The target is a DUF1292 domain-containing protein from Clostridium, possibly a single domain of it.

Target sequence: MNHSEFITVYNDAGKKVELELIDVVKLGSDEYVIAGPKDSNEAYAYKAVKRSASEVEYMSIGAGAEFNRVLEKFNSQDH

Starting nanobody binder, numbered sequentially along the chain: QVQLVETGGGLVQPGGSLKLSCAASGSVSGIRGLGWYRQAPGKQRELVATMNRRGYIFSEDSVKGRFTISRDNAKNTVYLQMNSLKPEDTAVYYCNALVLTRGIIHYWGQGTQVTVSS

A model of the two together, with the target as the first chain:
């Protein structure tokens, strides 16, 4: 039985939201996560930024080239 | 080779609705993502909404709650229901298929114009 993992992000209003972790995407030395609301097929991509030995912050990456590279990698991983 | 045929564009008043359709044909077994991008004059092409093979949906924030992507896998067809249309939604809408074979290839339709008159 797999256990659901959740990450905490801040939305545009500055409010904390919890999202279910769907997958991890690595592009070179950068690490990204795909996450979405529980009970929804909607998905979002965030950059994982290590702030300390025990703290990771998840940063919005916009909708440009970085996002498109992450999306392409995620979609190609689902064999 | 994958061919993509878009239909459903047109002229609509603000607040109106349109439904776009994109049928994929040809070597469709490798399609991993099928969805919609748009390009307004003088702007870069940007994601609107796409659905991958597992059914995960990525969409641009400005269309969330207004646009709904859906897919008929038997027909390899993706739909975009666009509600509450605004003038800033005016663009050419392109169907895109991400295909995985020996590498990653994107196929694009010729586009369909959506015009929301102010």
């Amino acid at each position: 039985m797999n256990h659901s993992e959740f990450i905490t992000v801040y939305n545009d209003a500055g409010k904390k939201v919890e999202l279910e972790l769907i997958d991890v995407v690595k592009l070179g030395s950068d690490e990204y996560v795909i996450a979405g609301p529980k009970d929804s097929n909607e998905a979002y991509a965030y950059k994982a930024v290590k702030r300390s030995a025990s703290e990771v912050e998840y940063m919005s990456i916009g909708a440009g080239a970085e996002f498109n590279r992450v999306l392409e990698k995620f979609n190609s991983q689902d064999h | 080779q994958v061919q993509l045929v878009e239909t459903g564009g047109g002229l609509v008043q603000p607040g109106g609705s349109l439904k776009l359709s994109c049928a994929a044909s040809g070597s469709v077994s490798g399609i991993r993502g099928l969805g919609w991008y748009r390009q307004a004059p003088g702007k870069q092409r940007e994601l609107v909404a796409t659905m991958n093979r597992r059914g995960y949906i990525f969409s641009e924030d400005s269309v969330k709650g207004r646009f709904t992507i859906s897919r008929d896998n038997a027909k390899n067809t993706v739909y975009l229901q666009m509600n509450s249309l605004k003038p800033e939604d005016t663009a050419v809408y392109y169907c895109n298929a991400l295909v995985l074979t020996r590498g990653i290839i994107h196929y694009w339709g010729q586009g369909t114009q959506v015009t929301v008159s102010s």

Every structure here is a computed model of the binder with its target, so the binding outcomes are predictions and not measurements.

The first design swaps R54H in the binder's CDR2 and H106K in its CDR3, and it is likely far looser than the starting design, our initial running best. R54 forms a salt bridge with target D23 and rests against F74, while H106 hydrogen-bonds to target E72. The variant cannot be placed reliably on the target. A shorter, mostly neutral histidine may fail to replace the arginine, but either swap could be responsible.

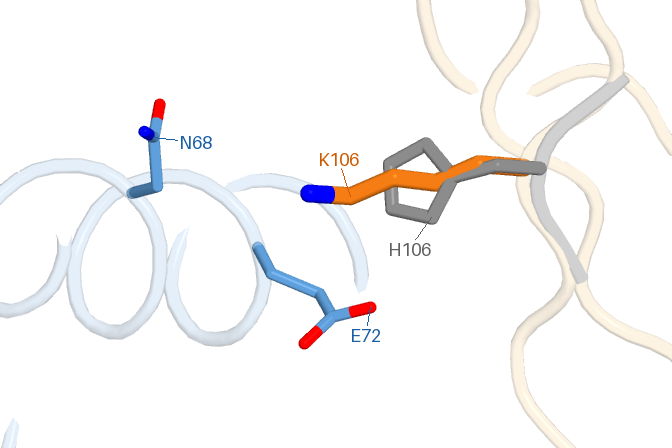
H106K is overlaid on the earlier pose near target N68 and E72, with the old side chain gray, the new one orange and target residues blue. In every panel, a dashed line is a polar contact in that particular model; some don't hold up in repeat predictions, and the text doesn't count them.

The predicted verdict on G55H, in CDR2, is roughly unchanged binding. Glycine only grazes target N41, and the histidine variant makes a backbone hydrogen bond to it. That bond brings no evident gain, and the running best keeps G55.

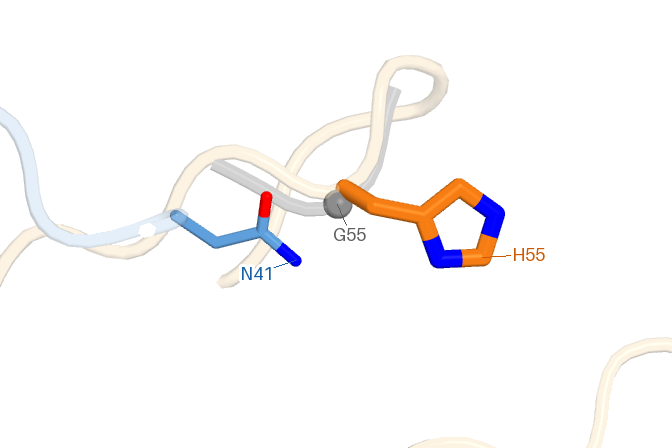
G55H is shown beside target N41.

With Y56R, binding is expected to fall sharply relative to the running best. Binder Y56 lies against target I22, A43 and F74, and the arginine variant finds no dependable binding position. A charged side chain probably suits this nonpolar patch poorly.

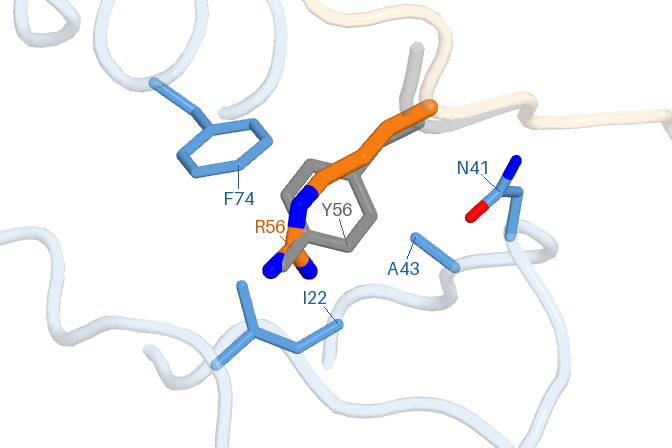
Y56R is overlaid on the earlier pose near target I22, N41, A43 and F74.

Combining N52T, Y56T and I57S likely makes the binder much looser. In the running best, N52 hydrogen-bonds to target N75, Y56 covers the nonpolar patch, and I57 pairs its backbone with target N41 and A43. With all of these CDR2 residues changed, the model settles on no clear complex, and the blame cannot be divided.

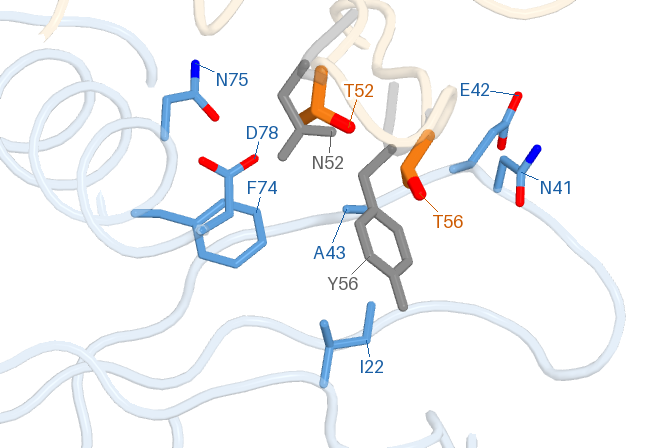
Y56T and N52T are overlaid on the earlier pose near target I22, A43, F74 and N75.

For T50I with I57T, the predicted verdict is greatly reduced binding. Binder I50 still touches target L71, and T57 keeps the backbone bonds but gives up isoleucine's close fit against target N41. The R54 salt bridge to target D23 and the Y56 contact with target F74 also disappear, suggesting that the swaps unsettle the neighboring part of CDR2.

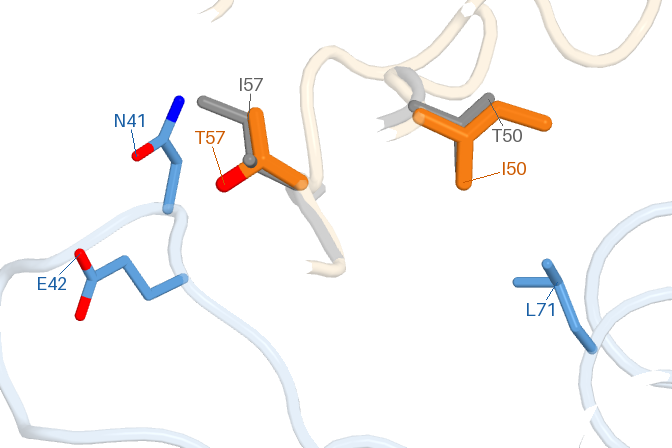
I57T and T50I are shown with target N41, E42 and L71.

Once F58P is introduced, binding is expected to drop steeply. Binder F58 nestles among target I34, A43, Y44, F67, L71 and F74, a largely hydrophobic pocket. The proline variant has no trustworthy placement. Proline would leave much of the pocket empty and might distort the adjacent backbone pairing.

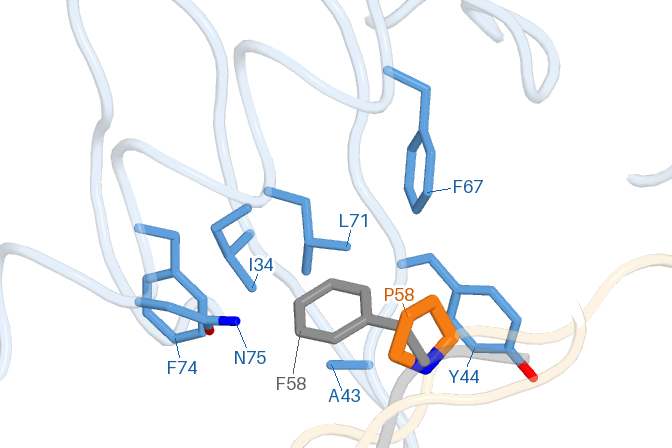
F58P is overlaid on the earlier pose among target I34, A43, Y44, F67, L71 and F74.

G33A, in CDR1, likely makes the binder tighter than the running best. Glycine scarcely reaches target N75, whereas alanine sits against it. The added methyl group plausibly fills a small gap, and it may also stiffen the loop. This design becomes the running best.

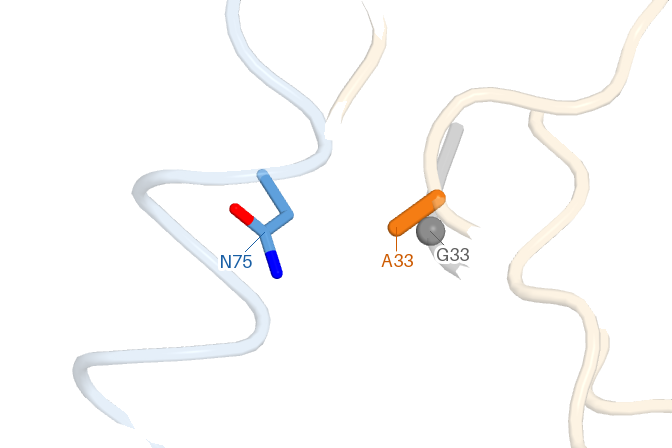
G33A is shown beside target N75.

The predicted verdict on T50S with R54Y is much weaker binding. Binder T50 touches target L71, and in the current model R54 leans against target H79. The variant yields no reliable complex. Losing threonine's methyl group could matter, as could losing a positive charge near the target's acidic residues.

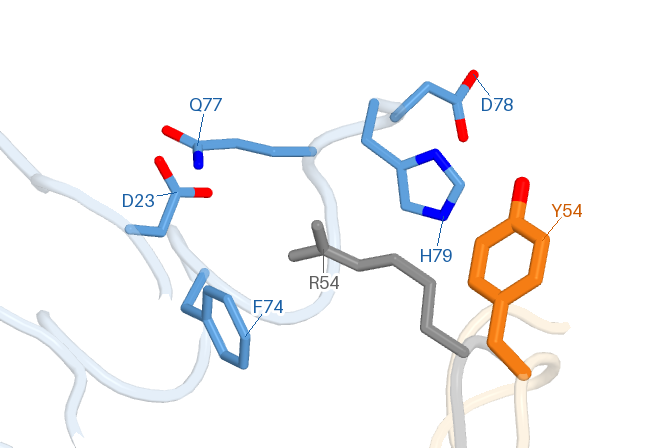
R54Y is overlaid on the earlier pose near target D23, F74, D78 and H79.

With R54L and I104K, binding is expected to decrease greatly. Besides removing the arginine next to target H79, this design puts a charge in place of CDR3's I104, which lies along the target helix at E72 and S76. Its position on the target is unresolved, so nothing shows that the lysine can pair with E72.

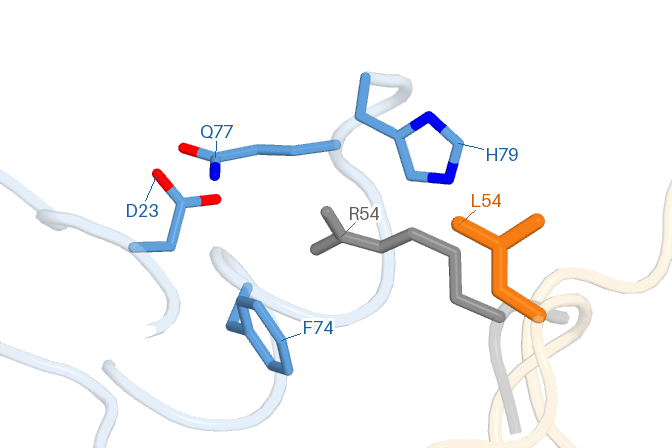
R54L is overlaid on the earlier pose near target D23, F74, Q77 and H79.

A binder carrying G30L, A33S and G103T is likely looser than the running best. S33 touches target N75 just as alanine does, and binder positions 30 and 103 make no lasting contact before or after. The contacts do not explain the decline.

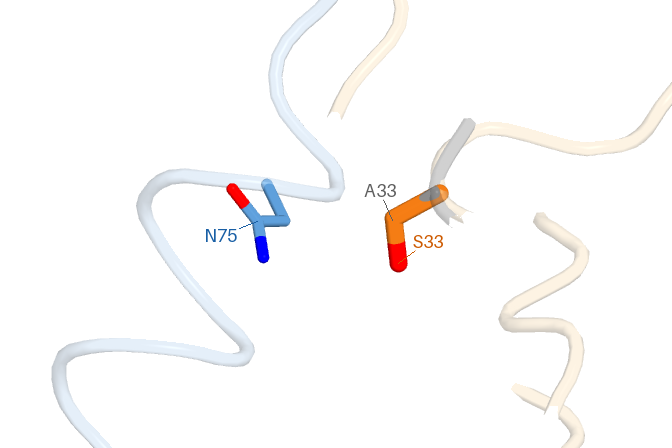
A33S is shown beside target N75.

For R53D with Y56V, the predicted verdict is improved binding. Neither residue at binder position 53 holds a steady contact. V56 keeps target F74 but lets go of I22, N41 and A43, and a backbone bond from binder G55 to target N41 is lost. Meanwhile, binder R32 gains a hydrogen bond to the backbone of target S76, and binder S59 gains one to target E42. The benefit may therefore come indirectly, through how the loops sit. Both swaps enter the running best.

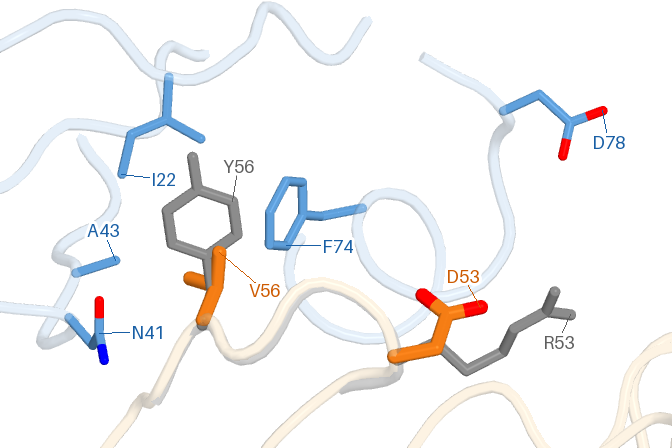
Y56V and R53D are shown with target I22, N41, A43, F74 and D78.

Once V56G, F58K and L98I are combined, binding is expected to fall far below the running best. The swaps remove the valine touching target F74, put a charge where F58 fills the pocket, and reshape the CDR3 residue against target E72. No credible complex emerges. Burying lysine is a plausible cause, though it is not tested alone.

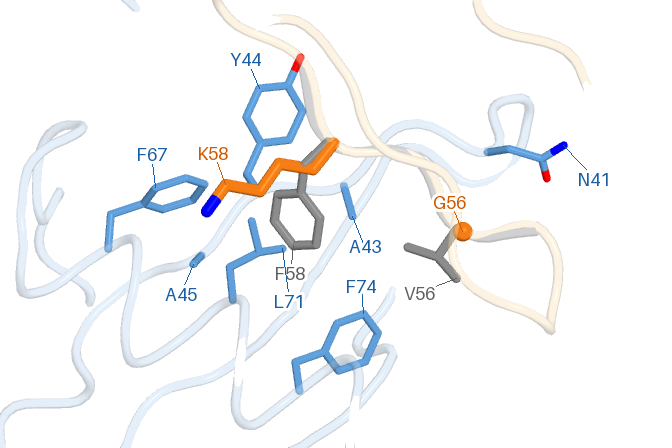
F58K and V56G are overlaid on the earlier pose near target A43, Y44, F67, L71 and F74.

R32M, F58N and I104L together likely leave the binder far looser. In the running best, R32 bonds to the target's S76 backbone and forms a salt bridge with D78, F58 fills the pocket, and I104 meets target E72 and S76. The variant cannot be positioned with confidence. A small polar asparagine seems ill suited to the pocket, although the other swaps may contribute.

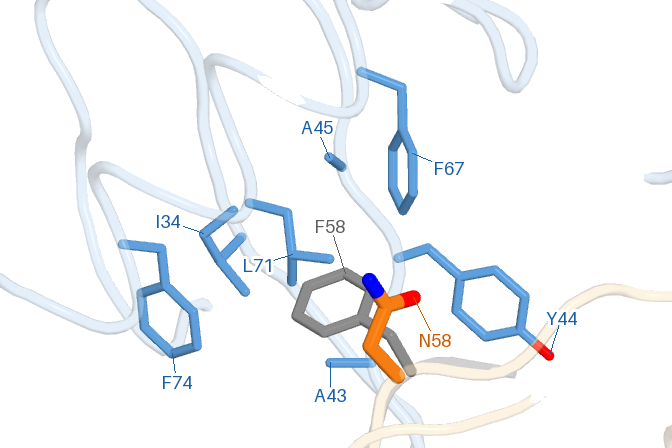
F58N is overlaid on the earlier pose among target I34, A43, Y44, F67, L71 and F74.

The predicted verdict on V56Y is essentially unchanged binding. Tyrosine recovers target I22 and A43 alongside F74, while binder I57, S59 and K64 lose their contacts with target E42. These changes seem to offset each other, and the running best keeps valine. Since either residue serves here, R53D probably accounts for the earlier gain.

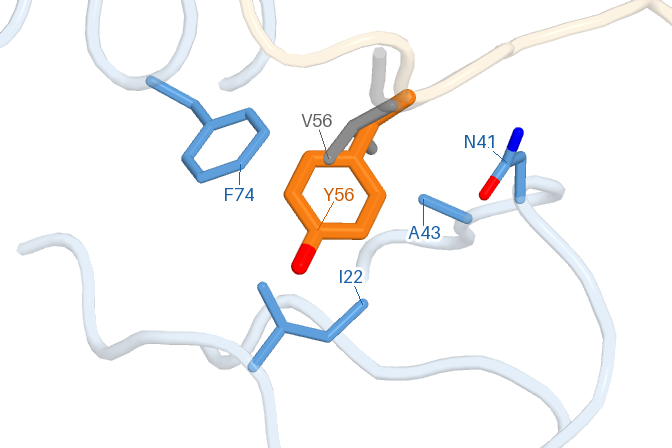
V56Y is shown with target I22, N41, A43 and F74.

With R32H and I57Y, binding is expected to decrease sharply. Histidine loses the arginine's bonds to target S76 and D78 and only brushes N75. Y57 retains the contacts of isoleucine, but the binder shifts on the target and its S59 no longer bonds to target E42. Either the lost CDR1 bonds or the bulkier ring could underlie the decline.

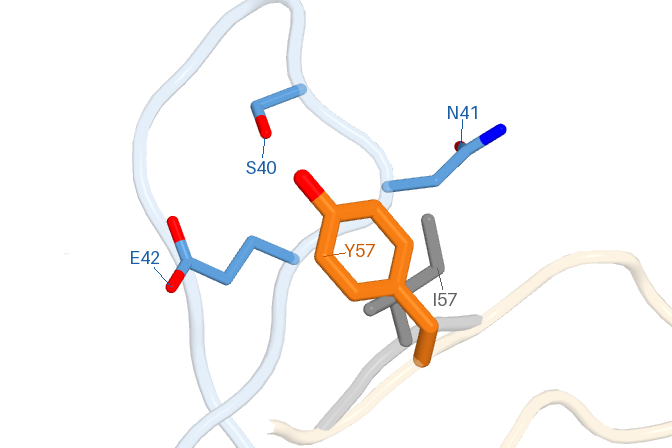
I57Y is shown with target S40, N41 and E42.

The design with R32I, V56Y and L98Q is likely tighter than the running best. I32 trades arginine's polar bonds for a close fit against target N75, S76 and H79. Q98 gives up leucine's contact with target E72 and hydrogen-bonds to N75, while Y56 again covers the nonpolar patch. Binder D53 now bonds to target H79, and binder R54 gains a salt bridge to target D78 and a bond to the F74 backbone. These gains appear to outweigh the loss of binder A33's contact with target N75 and of the I57 and S59 contacts with target E42.

V56Y alone makes little difference, so the benefit probably involves R32I, L98Q or both. All three swaps pass into the running best.

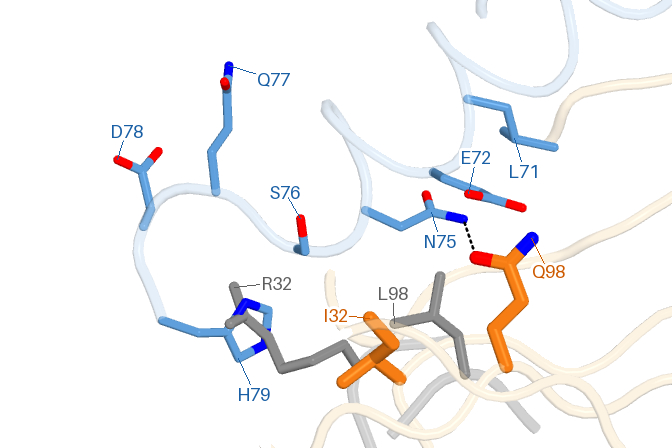
R32I and L98Q are shown with target E72, N75, S76, D78 and H79.

For N52L, the predicted verdict is reduced binding. Leucine touches target L71, F74 and N75 but cannot make asparagine's hydrogen bond to N75. Binder I32 loses target S76, and binder T50 loses target L71. New hydrogen bonds from framework Y37 and L47 to target N68 and A63, respectively, do not compensate. A well-placed polar bond seems worth more here than extra nonpolar contact.

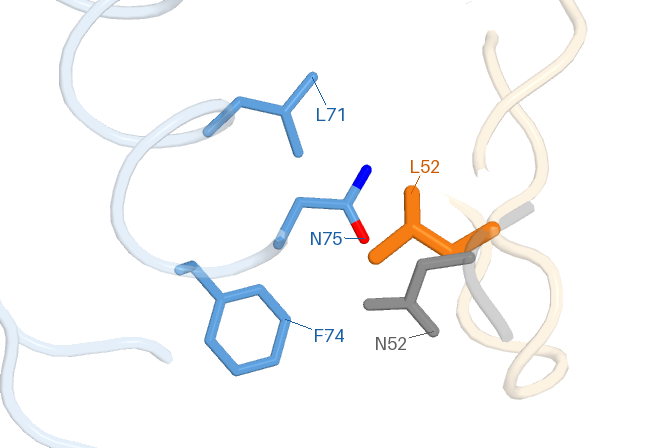
N52L is shown with target L71, F74 and N75.

Once Q98F and H106D are introduced, binding is expected to decrease. F98 lies against target E72 and N75 but lacks glutamine's hydrogen bond to N75. D106 makes no steady contact where histidine bonds to target E72, and the like charges may repel. Either lost bond could account for the result.

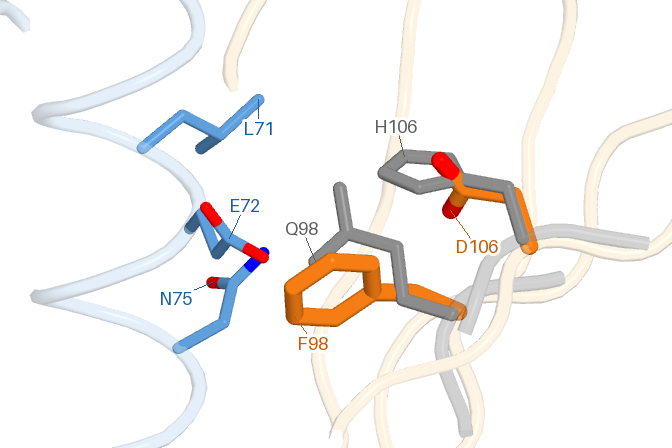
Q98F and H106D are shown with target L71, E72 and N75.

R54S, F58N and Q98Y together likely make the binder far looser than the running best. They remove R54's salt bridges to target D23 and D78, the phenylalanine in the pocket, and the glutamine bonded to target N75. The model offers no dependable arrangement for this variant, and the separate costs remain unknown.

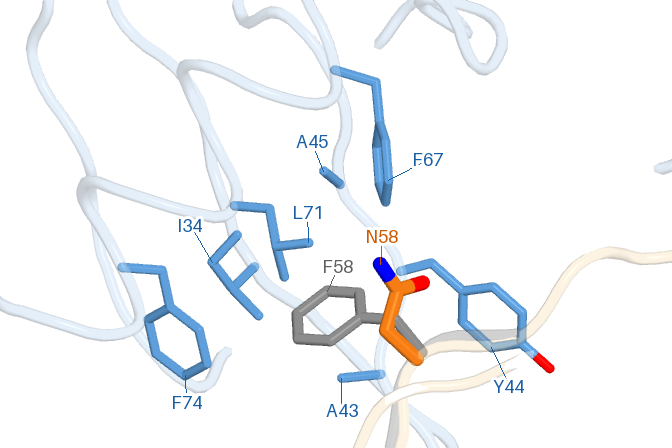
F58N is overlaid on the earlier pose among target I34, A43, Y44, F67, L71 and F74.

The overall best design carries R32I, G33A, R53D and L98Q, with the original tyrosine restored at position 56. It is predicted to bind far better than the starting design, and its interface is modeled with confidence.

Final binder sequence: QVQLVETGGGLVQPGGSLKLSCAASGSVSGIIALGWYRQAPGKQRELVATMNDRGYIFSEDSVKGRFTISRDNAKNTVYLQMNSLKPEDTAVYYCNAQVLTRGIIHYWGQGTQVTVSS

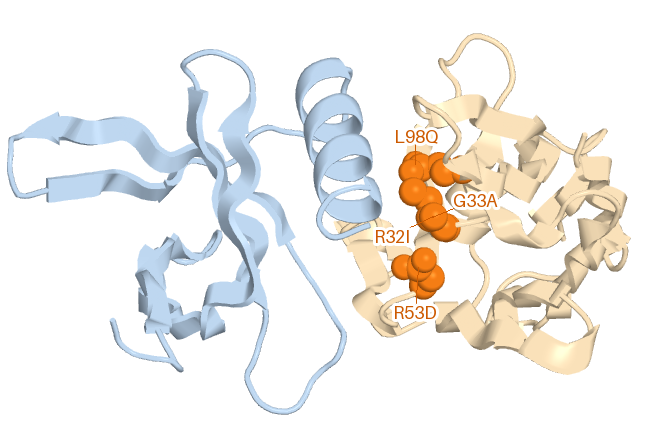
The final complex shows the target in pale blue and the binder in pale orange, with side chains that differ from the start as orange spheres.

The predictions favor a binder whose CDR2 fills the target's hydrophobic pocket with F58 and pairs the backbone of I57 with target N41 and A43. Binder position 56 accepts tyrosine or valine against target F74, while framework L47 and CDR2's T50 cover target F67 and L71. At binder position 54, the models favor arginine, which reaches target D23 and D78. Every design replacing it fares much worse, though always with other swaps present.

Along the target's helix and tail, the models favor amide side chains at binder positions 52 and 98 to hydrogen-bond with target N75, and H106 to bond with target E72. Nonpolar I32 and I104 fit against this stretch, supported by alanine at binder position 33 and an aspartate at 53 that bonds to target H79.

The predictions argue against proline or polar residues at binder position 58, arginine at 56, and an acid facing target E72. They also discourage trading the hydrogen bonds to target N75 for hydrophobic bulk, even when the larger side chain touches more of the target.